# Antibody Fv substitutions against a putative PIN-family toxin

The starting design is an antibody Fv whose loops sit on a largely helical face of a putative PIN-family toxin component of a toxin-antitoxin system.

Target: MRIFLDTNVLASALGTRGLCEDVLRETLASHELIISKALLRELERVLVKKFKVPTAIVDNAIAFLKQASTEANHKSSMKIPIHDKDDIIILSDAIEGNTGLFVTGDKELLELKKIDKMKVLSPREYWNYLKKR

Starting design: VH: EVQLVESGGGLVQPGGSLRLSCAASGFTISSYLMHWVRQAPGKGLEWVAGIYTPSDNTYYADSVKGRFTISADTSKNTAYLQMNSLRAEDTAVYYCARDLNTKVLAFGYWGQGTLVTVSS VL: DIQMTQSPSSLSASVGDRVTITCRASQFVTNNGLAWYQQKPGKAPKLLIYGASTLQSGVPSRFSGSGSGTDFTLTISSLQPEDFATYYCQQFNLYGWTFGQGTKVEIK

Structure prediction before any mutation:
């Protein structure tokens, strides 16, 4: 399955210990993680500014994700009925990557439930999917 | 000259507590990640914990989470490892280590270690 | 946690031999997160190689490192008497620092 984890899910997995860490570990073990340049730039910023992760560790994490994941970057923005333009960029990247499951804690995005063929799941919903395998 | 000197090791009963110190000289600990690494008798190296003092980021091996706490006092240029709920398998030489430089995660500098024995 | 498995666990070799030690990771490891250490009995470990292939200052040029992904190698091109030691690989990726179980090099 092709999986896209949004920035905050990835940042939580890399900056704290908990559900998001388990989600990331299982995704890398059993599925294909989809990333984009826009996602990685935002992730770096959040890890440094919000989570205060040392730069050497952030650089290692970004380098690891680039090597362990499939990169996809949108060619044109999608028409998505949401307010945040940065979310539209990230969702457009995920669609370009033929993502099956998009994982986010953002309630506005979760209300969409589905964009084209891509399902939008919470981290808890995605964890339940992973454990049923 | 970079030096790391561990102290505070000794004999302790299971369930007990012990605090290790790593006195640093020749550099400022706030500029680097500081680590604890242990080696049980006749066994290999096991990373235990790390700290980056400017933002108080702490990192723990799964084997010690909830029982061990890494900390530092930058005014004394000293890192600490508080070890609680000690078990026989925590018996080891405990090394203090520092990363090589701010861009390299490898451990470039090591102390000589302090022995912790957990025995009933 | 990621596992780092070294091969062999021990070896005996003669002075002058070429020695190769491998380290396999259970998950992908970036080269900038991979290091090799030497430890002699009763001593603290010493950094040999960082970034998978970069020789630490003061380490003899007979030591070299190579590899990427999940497979890494430490090579000693011509074993010397002072190279009798245990060697460890180490990684950092996402979950902290992990050492291999070690490779003991004994001189015949």
């Amino acid at each position: 399955m092709r999986i896209f984890l949004d920035t905050n899910v990835l940042a939580s997995a890399l900056g704290t210990r908990g559900l998001c860490e388990d989600v990331l570990r299982e995704t890398l073990a059993s599925h294909e993680l989809i990333i984009s340049k826009a996602l990685l730039r935002e992730l770096e910023r959040v890890l440094v500014k919000k989570f205060k992760v040392p730069t050497a560790i952030v650089d290692n994490a970004i380098a690891f994700l680039k090597q362990a994941s499939t990169e996809a970057n949108h060619k044109s923005s999608m028409k998505i009925p949401i307010h945040d333009k940065d979310d539209i960029i990230i969702l457009s990247d995920a669609i370009e990557g033929n993502t099956g499951l998009f994982v986010t804690g953002d309630k506005e995005l979760l209300e969409l439930k589905k964009i084209d063929k891509m399902k939008v799941l919470s981290p808890r919903e995605y964890w339940n999917y992973l454990k049923k395998r | 000259e970079v030096q790391l000197v561990e102290s505070g090791g000794g004999l302790v009963q299971p369930g007990g507590s012990l605090r290790l110190s790593c006195a640093a000289s020749g550099f400022t600990i706030s500029s680097y990640l500081m680590h604890w690494v242990r080696q049980a008798p006749g066994k290999g190296l096991e990373w235990v914990a790390g700290i980056y003092t400017p933002s108080d980021n702490t990192y723990y091996a799964d084997s010690v989470k909830g029982r061990f706490t890494i900390s530092a006092d930058t005014s004394k240029n000293t890192a600490y490892l508080q070890m609680n709920s000690l078990r026989a398998e925590d018996t080891a030489v405990y090394y203090c280590a520092r990363d090589l430089n701010t861009k390299v995660l490898a451990f470039g500098y090591w102390g000589q270690g302090t022995l912790v024995t957990v025995s009933s | 946690d990621i596992q780092m498995t070294q091969s062999p666990s021990s070896l005996s070799a003669s002075v002058g031999d070429r020695v190769t030690i491998t380290c396999r990771a259970s998950q992908f490891v970036t080269n900038n997160g991979l290091a090799w250490y030497q430890q002699k009995p009763g001593k603290a470990p010493k950094l040999l190689i960082y970034g998978a292939s970069t020789l630490q200052s003061g380490v003899p040029s007979r030591f070299s490192g190579s590899g990427s992904g999940t497979d890494f190698t430490l090579t000693i091109s011509s074993l010397q008497p002072e190279d009798f030691a245990t060697y460890y690989c180490q990684q950092f990726n996402l979950y902290g620092w992990t050492f291999g179980q070690g490779t003991k090099v004994e001189i015949k």

Numbering runs sequentially along each chain, and binder residues are marked VH or VL. VH lies against the stretch from target K52 to N60. VL covers the helix from target I57 to Q67, hydrogen-bonds to N60, and reaches across to L14 and E21. All structures and effects described come from a prediction model and may not reflect real binding.

## 1. VH L33->K/VL T30->S

VH L33 (CDR-H1) rests on target P54 and I57; VL T30 (CDR-L1) hydrogen-bonds to target N60 and touches A63 and F64. This variant's predicted binding is far weaker than that of the running best, the starting design. No reliable complex emerges. Lysine brings charge to a nonpolar patch and serine lacks threonine's methyl group, so either could be responsible.

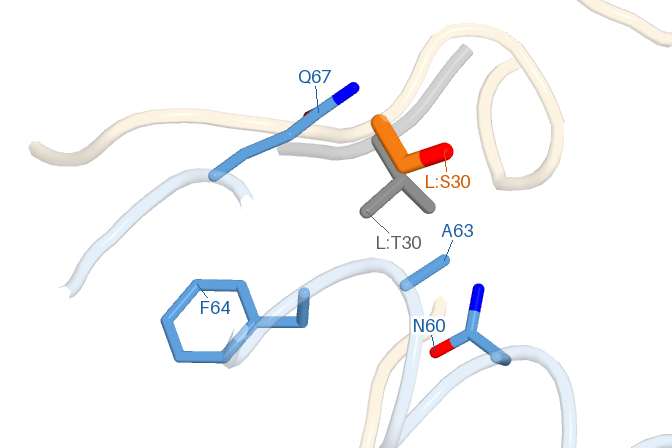
VL T30->S, overlaid on the earlier pose near target N60, A63 and F64, with the old side chain gray, the new orange and the target blue. Throughout, dashed lines are the polar contacts of just the one model drawn; only those that persist from model to model count as bonds in the text.

## 2. VH Y32->S/T102->P

VH Y32 (CDR-H1) has no stable target contact, and VH T102 (CDR-H3) grazes target A56. Judged against the running best, the predicted hold is firmer, and both substitutions are carried forward. VH P102 forms a backbone-to-backbone hydrogen bond with target A56, while VH S32 makes no steady contact and VH L33 loses target I57. Proline may stiffen the loop in a useful shape, although its effect is not isolated.

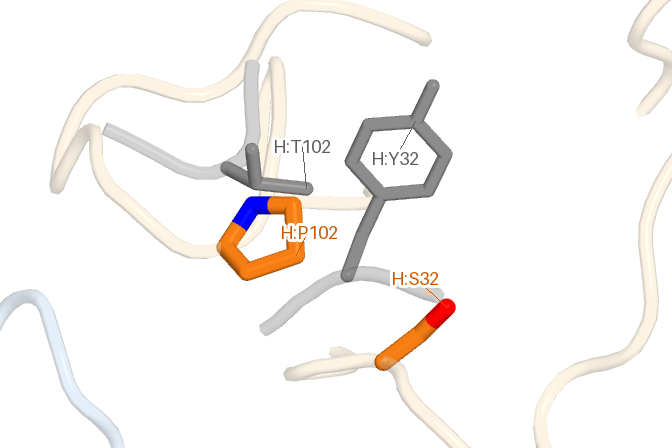
VH T102->P and Y32->S, with no target residue close enough to draw.

## 3. VH L105->W/VL N32->Q

VH L105 (CDR-H3) contacts target A56, I57 and N60; VL N32 (CDR-L1) hydrogen-bonds to N60. The variant gives a large predicted affinity loss and cannot be placed reliably. Both replacements are larger, which may crowd the target helix.

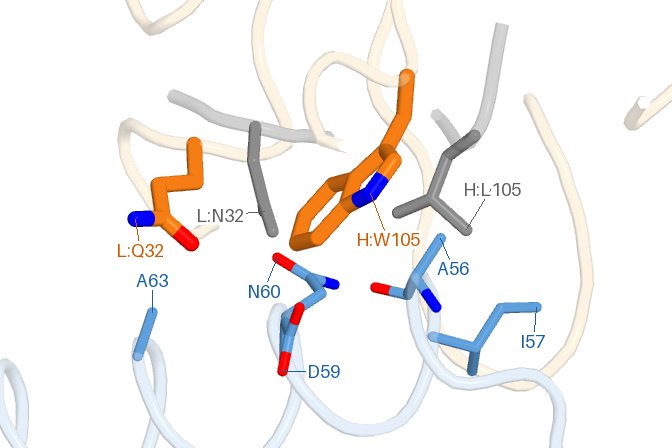
VH L105->W and VL N32->Q near target A56, I57 and N60.

## 4. VH Y52->N/L105->M/VL F92->L/Y95->F

VH Y52 (CDR-H2) lies on target P54, and VH L105 on A56, I57 and N60. In CDR-L3, VL F92 contacts target I57 and N60, and VL Y95 meets target R17 and E21. Predicted binding is much weaker than that of the running best. The pose is uncertain; the loss of aromatic rings or of the VL Y95 hydroxyl could contribute.

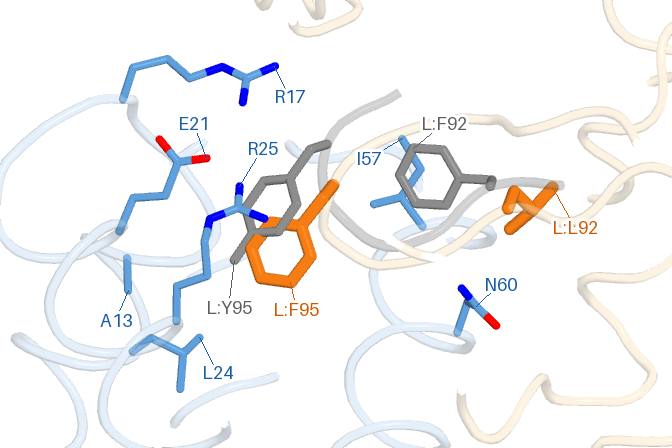
VL Y95->F and F92->L near target R17, E21, I57 and N60.

## 5. VH S30->D/P54->A

Neither VH S30 (CDR-H1) nor VH P54 (CDR-H2) steadily touches the target. The predicted hold is firmer than the running best's, and both substitutions are kept. The new residues also lack steady contacts, but VH L33 regains target I57 and the VL L94 backbone hydrogen-bonds to target N60. The benefit is presumably indirect, perhaps through loop shape.

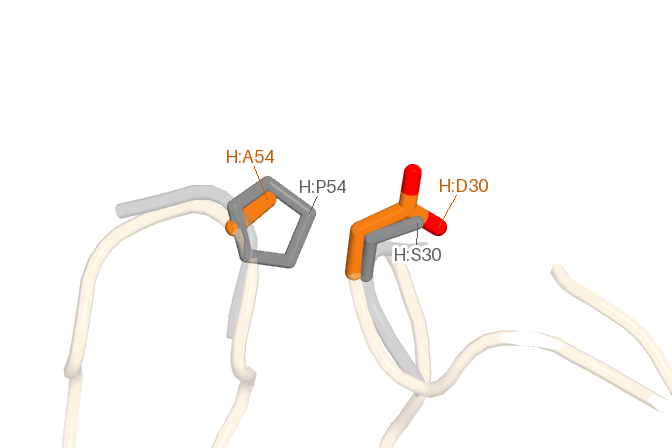
VH S30->D and P54->A, with no target residue within drawing range.

## 6. VH Y52->N/P102->A

VH Y52 covers target P54, and the VH P102 backbone bonds to target A56. A large predicted affinity loss follows, with no dependable binding mode. Asparagine cannot offer a broad ring to the target proline, and alanine may loosen CDR-H3.

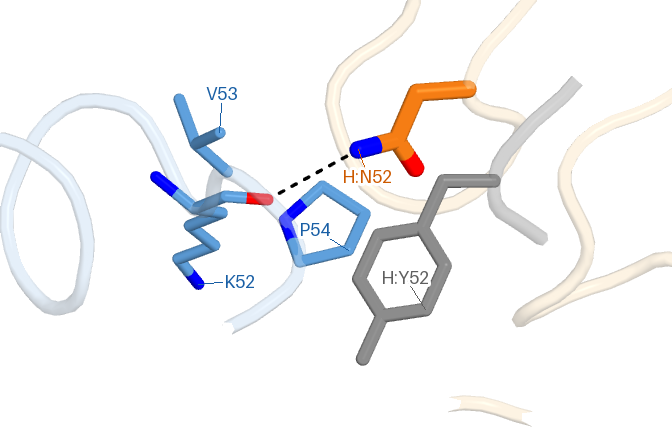
VH Y52->N near target K52, V53 and P54.

## 7. VL F92->Y/N93->Y

VL F92 contacts target I57 and bonds to N60 through its backbone; neighbouring VL N93 brushes target N60 and F64. Binding is predicted to be weaker than that of the running best. VL Y92 keeps the side-chain contacts, VL Y93 reaches target F64, and VL Y95 gains a hydrogen bond to the target L14 backbone. However, the backbone bonds from VL positions 92 and 94 to target N60 disappear, as do contacts from VL L94 to target A61 and VH L33 to target I57. The added bulk may shift CDR-L3.

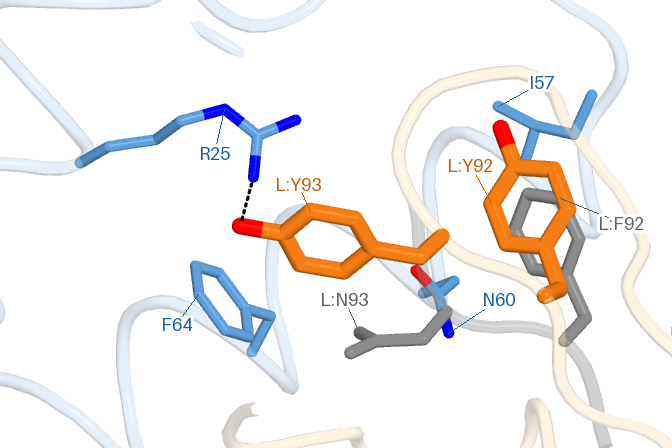
VL F92->Y and N93->Y near target I57, N60 and F64.

## 8. VH S55->Y/N57->Y/L105->Q/VL T30->I

In CDR-H2, VH S55 hydrogen-bonds to the backbone of target K52, and VH N57 to that of target F51 and K52. VH L105 contacts target A56, I57 and N60, and VL T30 touches target A63. Against the running best, the modelled hold is far looser and the placement unresolved. Tyrosines may be too large to bond with this target loop, though the other substitutions could also matter.

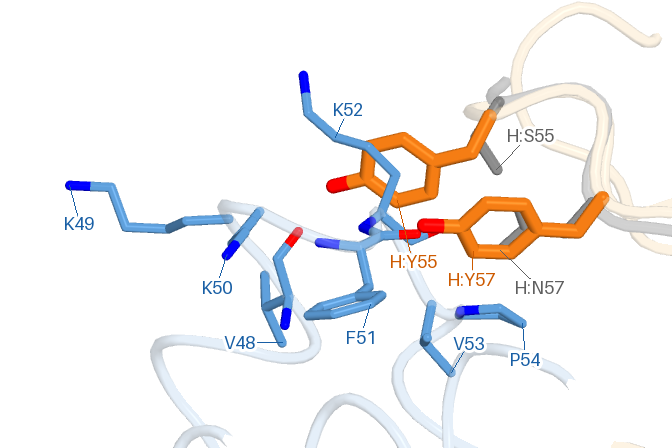
VH N57->Y and S55->Y, overlaid on the earlier pose near target F51 and K52.

## 9. VH N57->S/VL L94->F

VH N57 bonds to the backbone of target F51 and K52. VL L94 (CDR-L3) nestles among target L14, A61 and F64, its backbone bonded to N60. The result is a predicted affinity loss. VH S57 makes no steady contact, while VL F94 retains target L14 and A61 but loses F64 and the N60 bond. Serine may be too short, and phenylalanine the wrong shape.

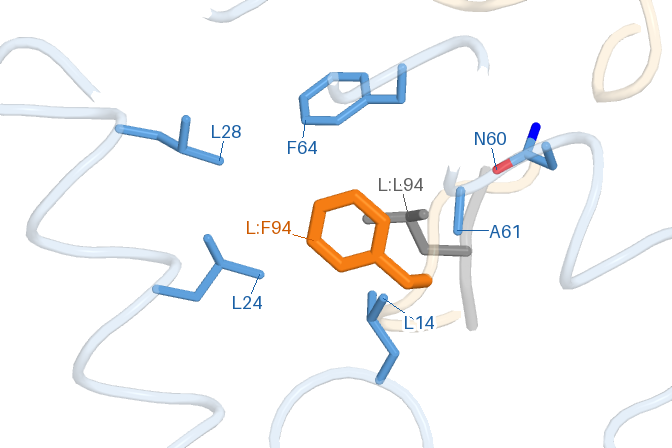
VL L94->F among target L14, N60, A61 and F64.

## 10. VH S55->L/VL L94->K

VH S55 bonds to the target K52 backbone, and VL L94 occupies the patch formed by target L14, A61 and F64. Predicted binding falls far below that of the running best, and no credible complex forms. The polar site receives a hydrocarbon and the nonpolar site a charge, both plausible mismatches.

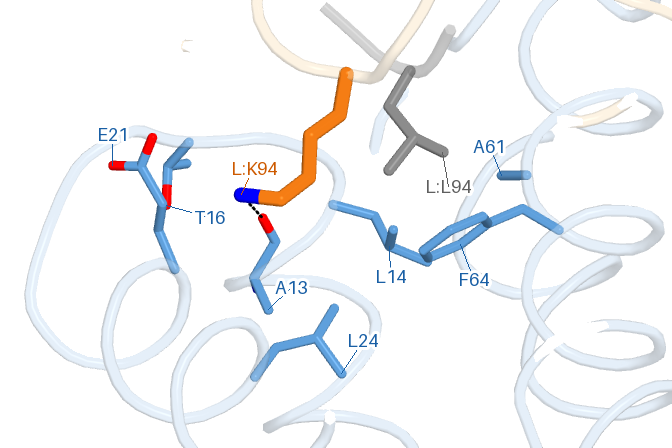
VL L94->K near target L14, A61 and F64.

## 11. VH L33->D/VL F28->N

VH L33 contacts target P54 and I57; VL F28 (CDR-L1) lies against target F64 and Q67. The expected hold is much looser than the running best's, with the orientation left uncertain. Both substitutions replace hydrophobic surface with short polar groups, probably a poor match for these patches.

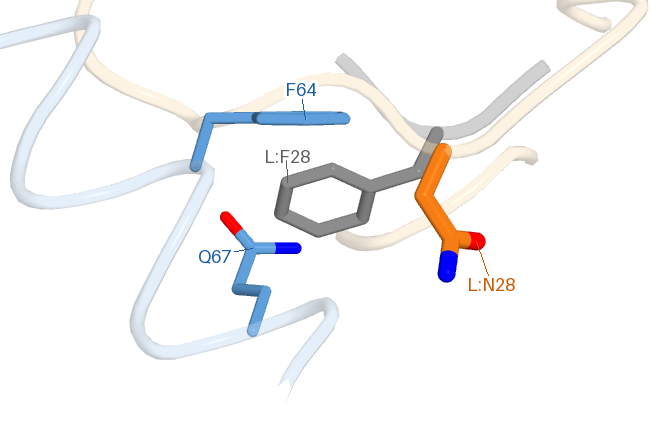
VL F28->N beside target F64 and Q67.

## 12. VH V104->H/VL N32->Y

VH V104 (CDR-H3) skims target A56, and VL N32 hydrogen-bonds to target N60. The variant shows a large predicted affinity loss. VH H104 has no stable contact, and VL Y32 leans on target A56 and N60 without the hydrogen bond. VH L33 loses target P54 and I57, and VL L94 its bond to target N60, suggesting that the larger residues displace the Fv.

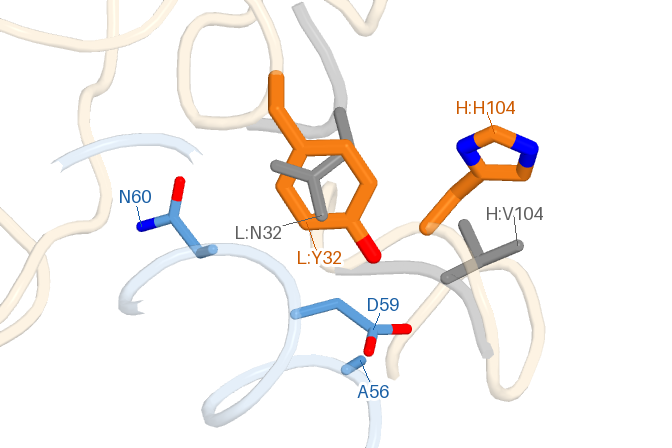
VL N32->Y and VH V104->H near target A56, D59 and N60.

## 13. VH L33->E/Y52->R/VL F92->N/Y95->L

VH L33, VH Y52 and VL F92 together cover target P54, I57 and N60. VL Y95 touches target E21 and hydrogen-bonds to the A13 backbone. Computed binding is far weaker than that of the running best, and no pose is trustworthy. Charged and polar groups around target P54 and I57 are a likely cause, and leucine lacks the tyrosine hydroxyl.

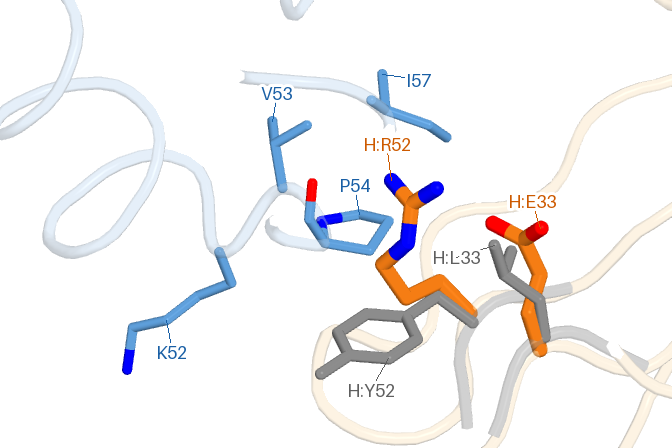
VH Y52->R and L33->E, overlaid on the earlier pose near target P54 and I57.

## 14. VH Y52->F/VL L94->A

VH Y52 rests on target P54, and VL L94 contacts target L14, N60, A61 and F64. Relative to the running best, the predicted hold is looser. VH F52 preserves the proline contact, whereas VL A94 only grazes target L14. An underfilled hydrophobic patch is the likelier explanation.

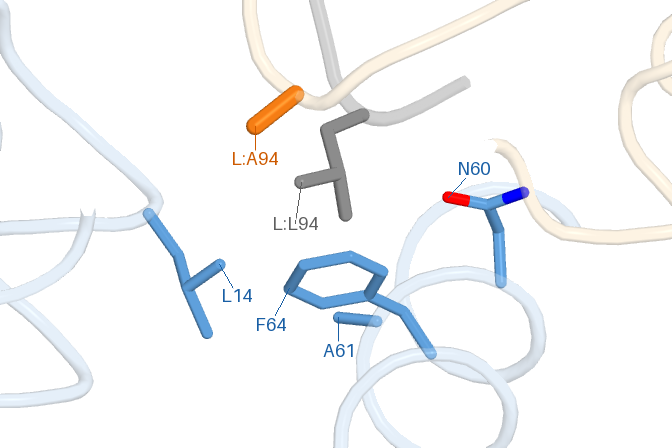
VL L94->A near target L14, A61 and F64.

## 15. VH S55->D/VL Y95->N

VH S55 bonds to the backbone of target K52; VL Y95 bonds to that of target A13 and touches E21. The predicted affinity loss is large, and the Fv finds no settled position. Aspartate normally cannot donate a hydrogen bond to a backbone carbonyl, and asparagine may lack tyrosine's reach.

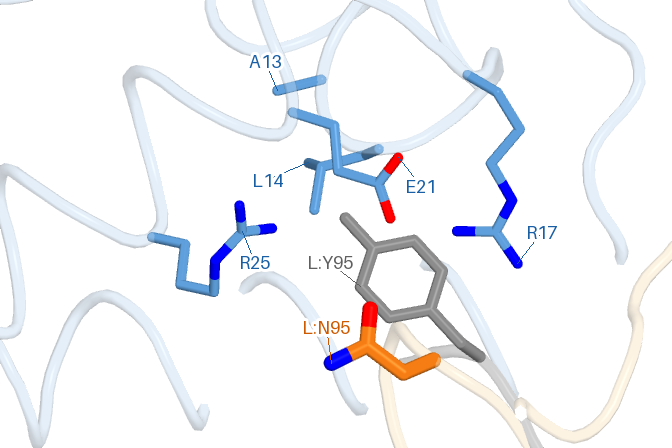
VL Y95->N near target A13, R17 and E21.

## 16. VH Y52->V/K103->T/VL T30->Y/F92->L

VH Y52 contacts target P54, and VH K103 (CDR-H3) brushes target A56. VL T30 touches target A63, and VL F92 target I57 and N60. Modelled binding is much weaker than that of the running best. Without a reliable structure the cause is unclear, but lost rings at VH Y52 and VL F92, or crowding by VL Y30, could contribute.

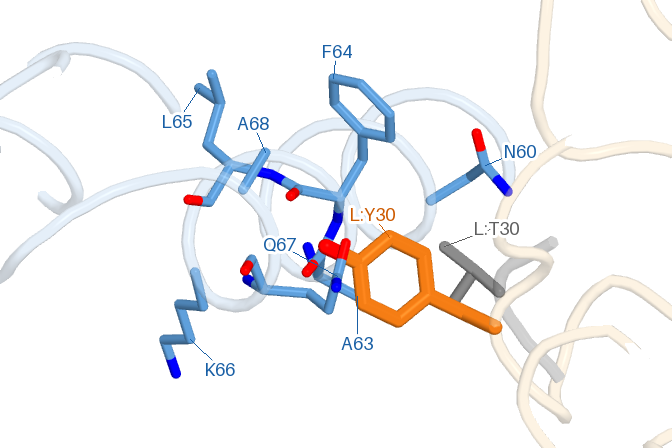
VL T30->Y, overlaid on the earlier pose near target N60, A63 and F64.

## 17. VH K103->S/A106->G/VL N93->L/G96->A

VH K103 lightly touches target A56, and VL N93 target N60 and F64. VH A106 (CDR-H3) and VL G96 (CDR-L3) have no steady contacts. Judged against the running best, the predicted hold is firmer, and all four substitutions are kept.

VH S103 hydrogen-bonds to target T55, and VL L93 settles against target F64, while VH G106 and VL A96 remain without steady contacts. The VH P102 backbone gains bonds to target T55, and VL N32 to the target A56 backbone, although VH L105 loses target I57 and N60. Added hydrogen bonding and hydrophobic contact may explain the gain, but no substitution can be credited alone.

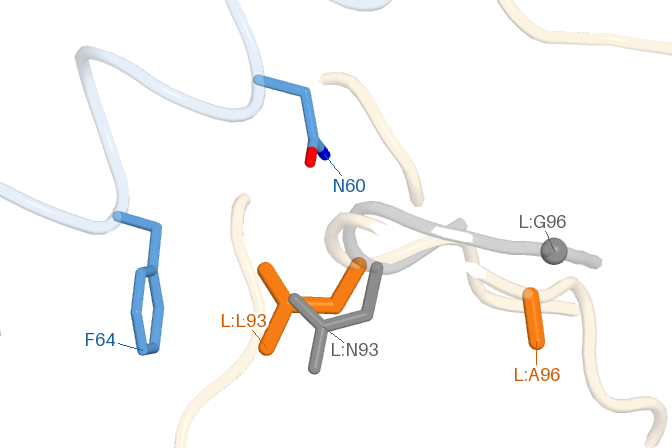
VL N93->L and G96->A near target N60 and F64.

## The final design and what the predictions favor

Variant 17 is the best overall, with a confidently modelled interface and predicted binding far stronger than at the start. It carries VH S30->D/Y32->S/P54->A/T102->P/K103->S/A106->G and VL N93->L/G96->A.

Final design: VH: EVQLVESGGGLVQPGGSLRLSCAASGFTIDSSLMHWVRQAPGKGLEWVAGIYTASDNTYYADSVKGRFTISADTSKNTAYLQMNSLRAEDTAVYYCARDLNPSVLGFGYWGQGTLVTVSS VL: DIQMTQSPSSLSASVGDRVTITCRASQFVTNNGLAWYQQKPGKAPKLLIYGASTLQSGVPSRFSGSGSGTDFTLTISSLQPEDFATYYCQQFLLYAWTFGQGTKVEIK

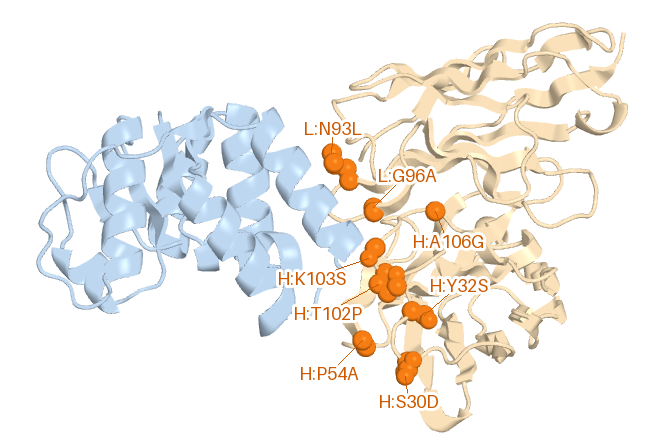
The final complex, with the target pale blue, the binder pale orange and side chains changed from the start as orange spheres.

Because substitutions always come in combination, preferences at single positions are inferences. The predictions favor hydrophobic cover for two target patches. Target P54 and I57 take VH L33 and aromatic rings at VH Y52, VH Y59 and VL F92. Target L14, A61 and F64 take a leucine at VL position 94, with VL F28 and L93 adding cover on F64.

Around these patches, the predictions favor compact hydrogen-bonding residues: VH S55 for the target K52 backbone, VH S103 and the VH P102 backbone for target T55 and A56, and VL T30 and N32 for target N60, which also engages the CDR-L3 backbone. VL Y95 supplies the longer reach to target A13 and E21.

They disfavor charge on the hydrophobic patches, loss of the aromatic rings, resizing VL L94, and added bulk at VH S55, VL T30 or VL N32. Every variant replacing VH L105 also fares poorly. The gains all leave the main starting contact residues in place and come from changes beside them.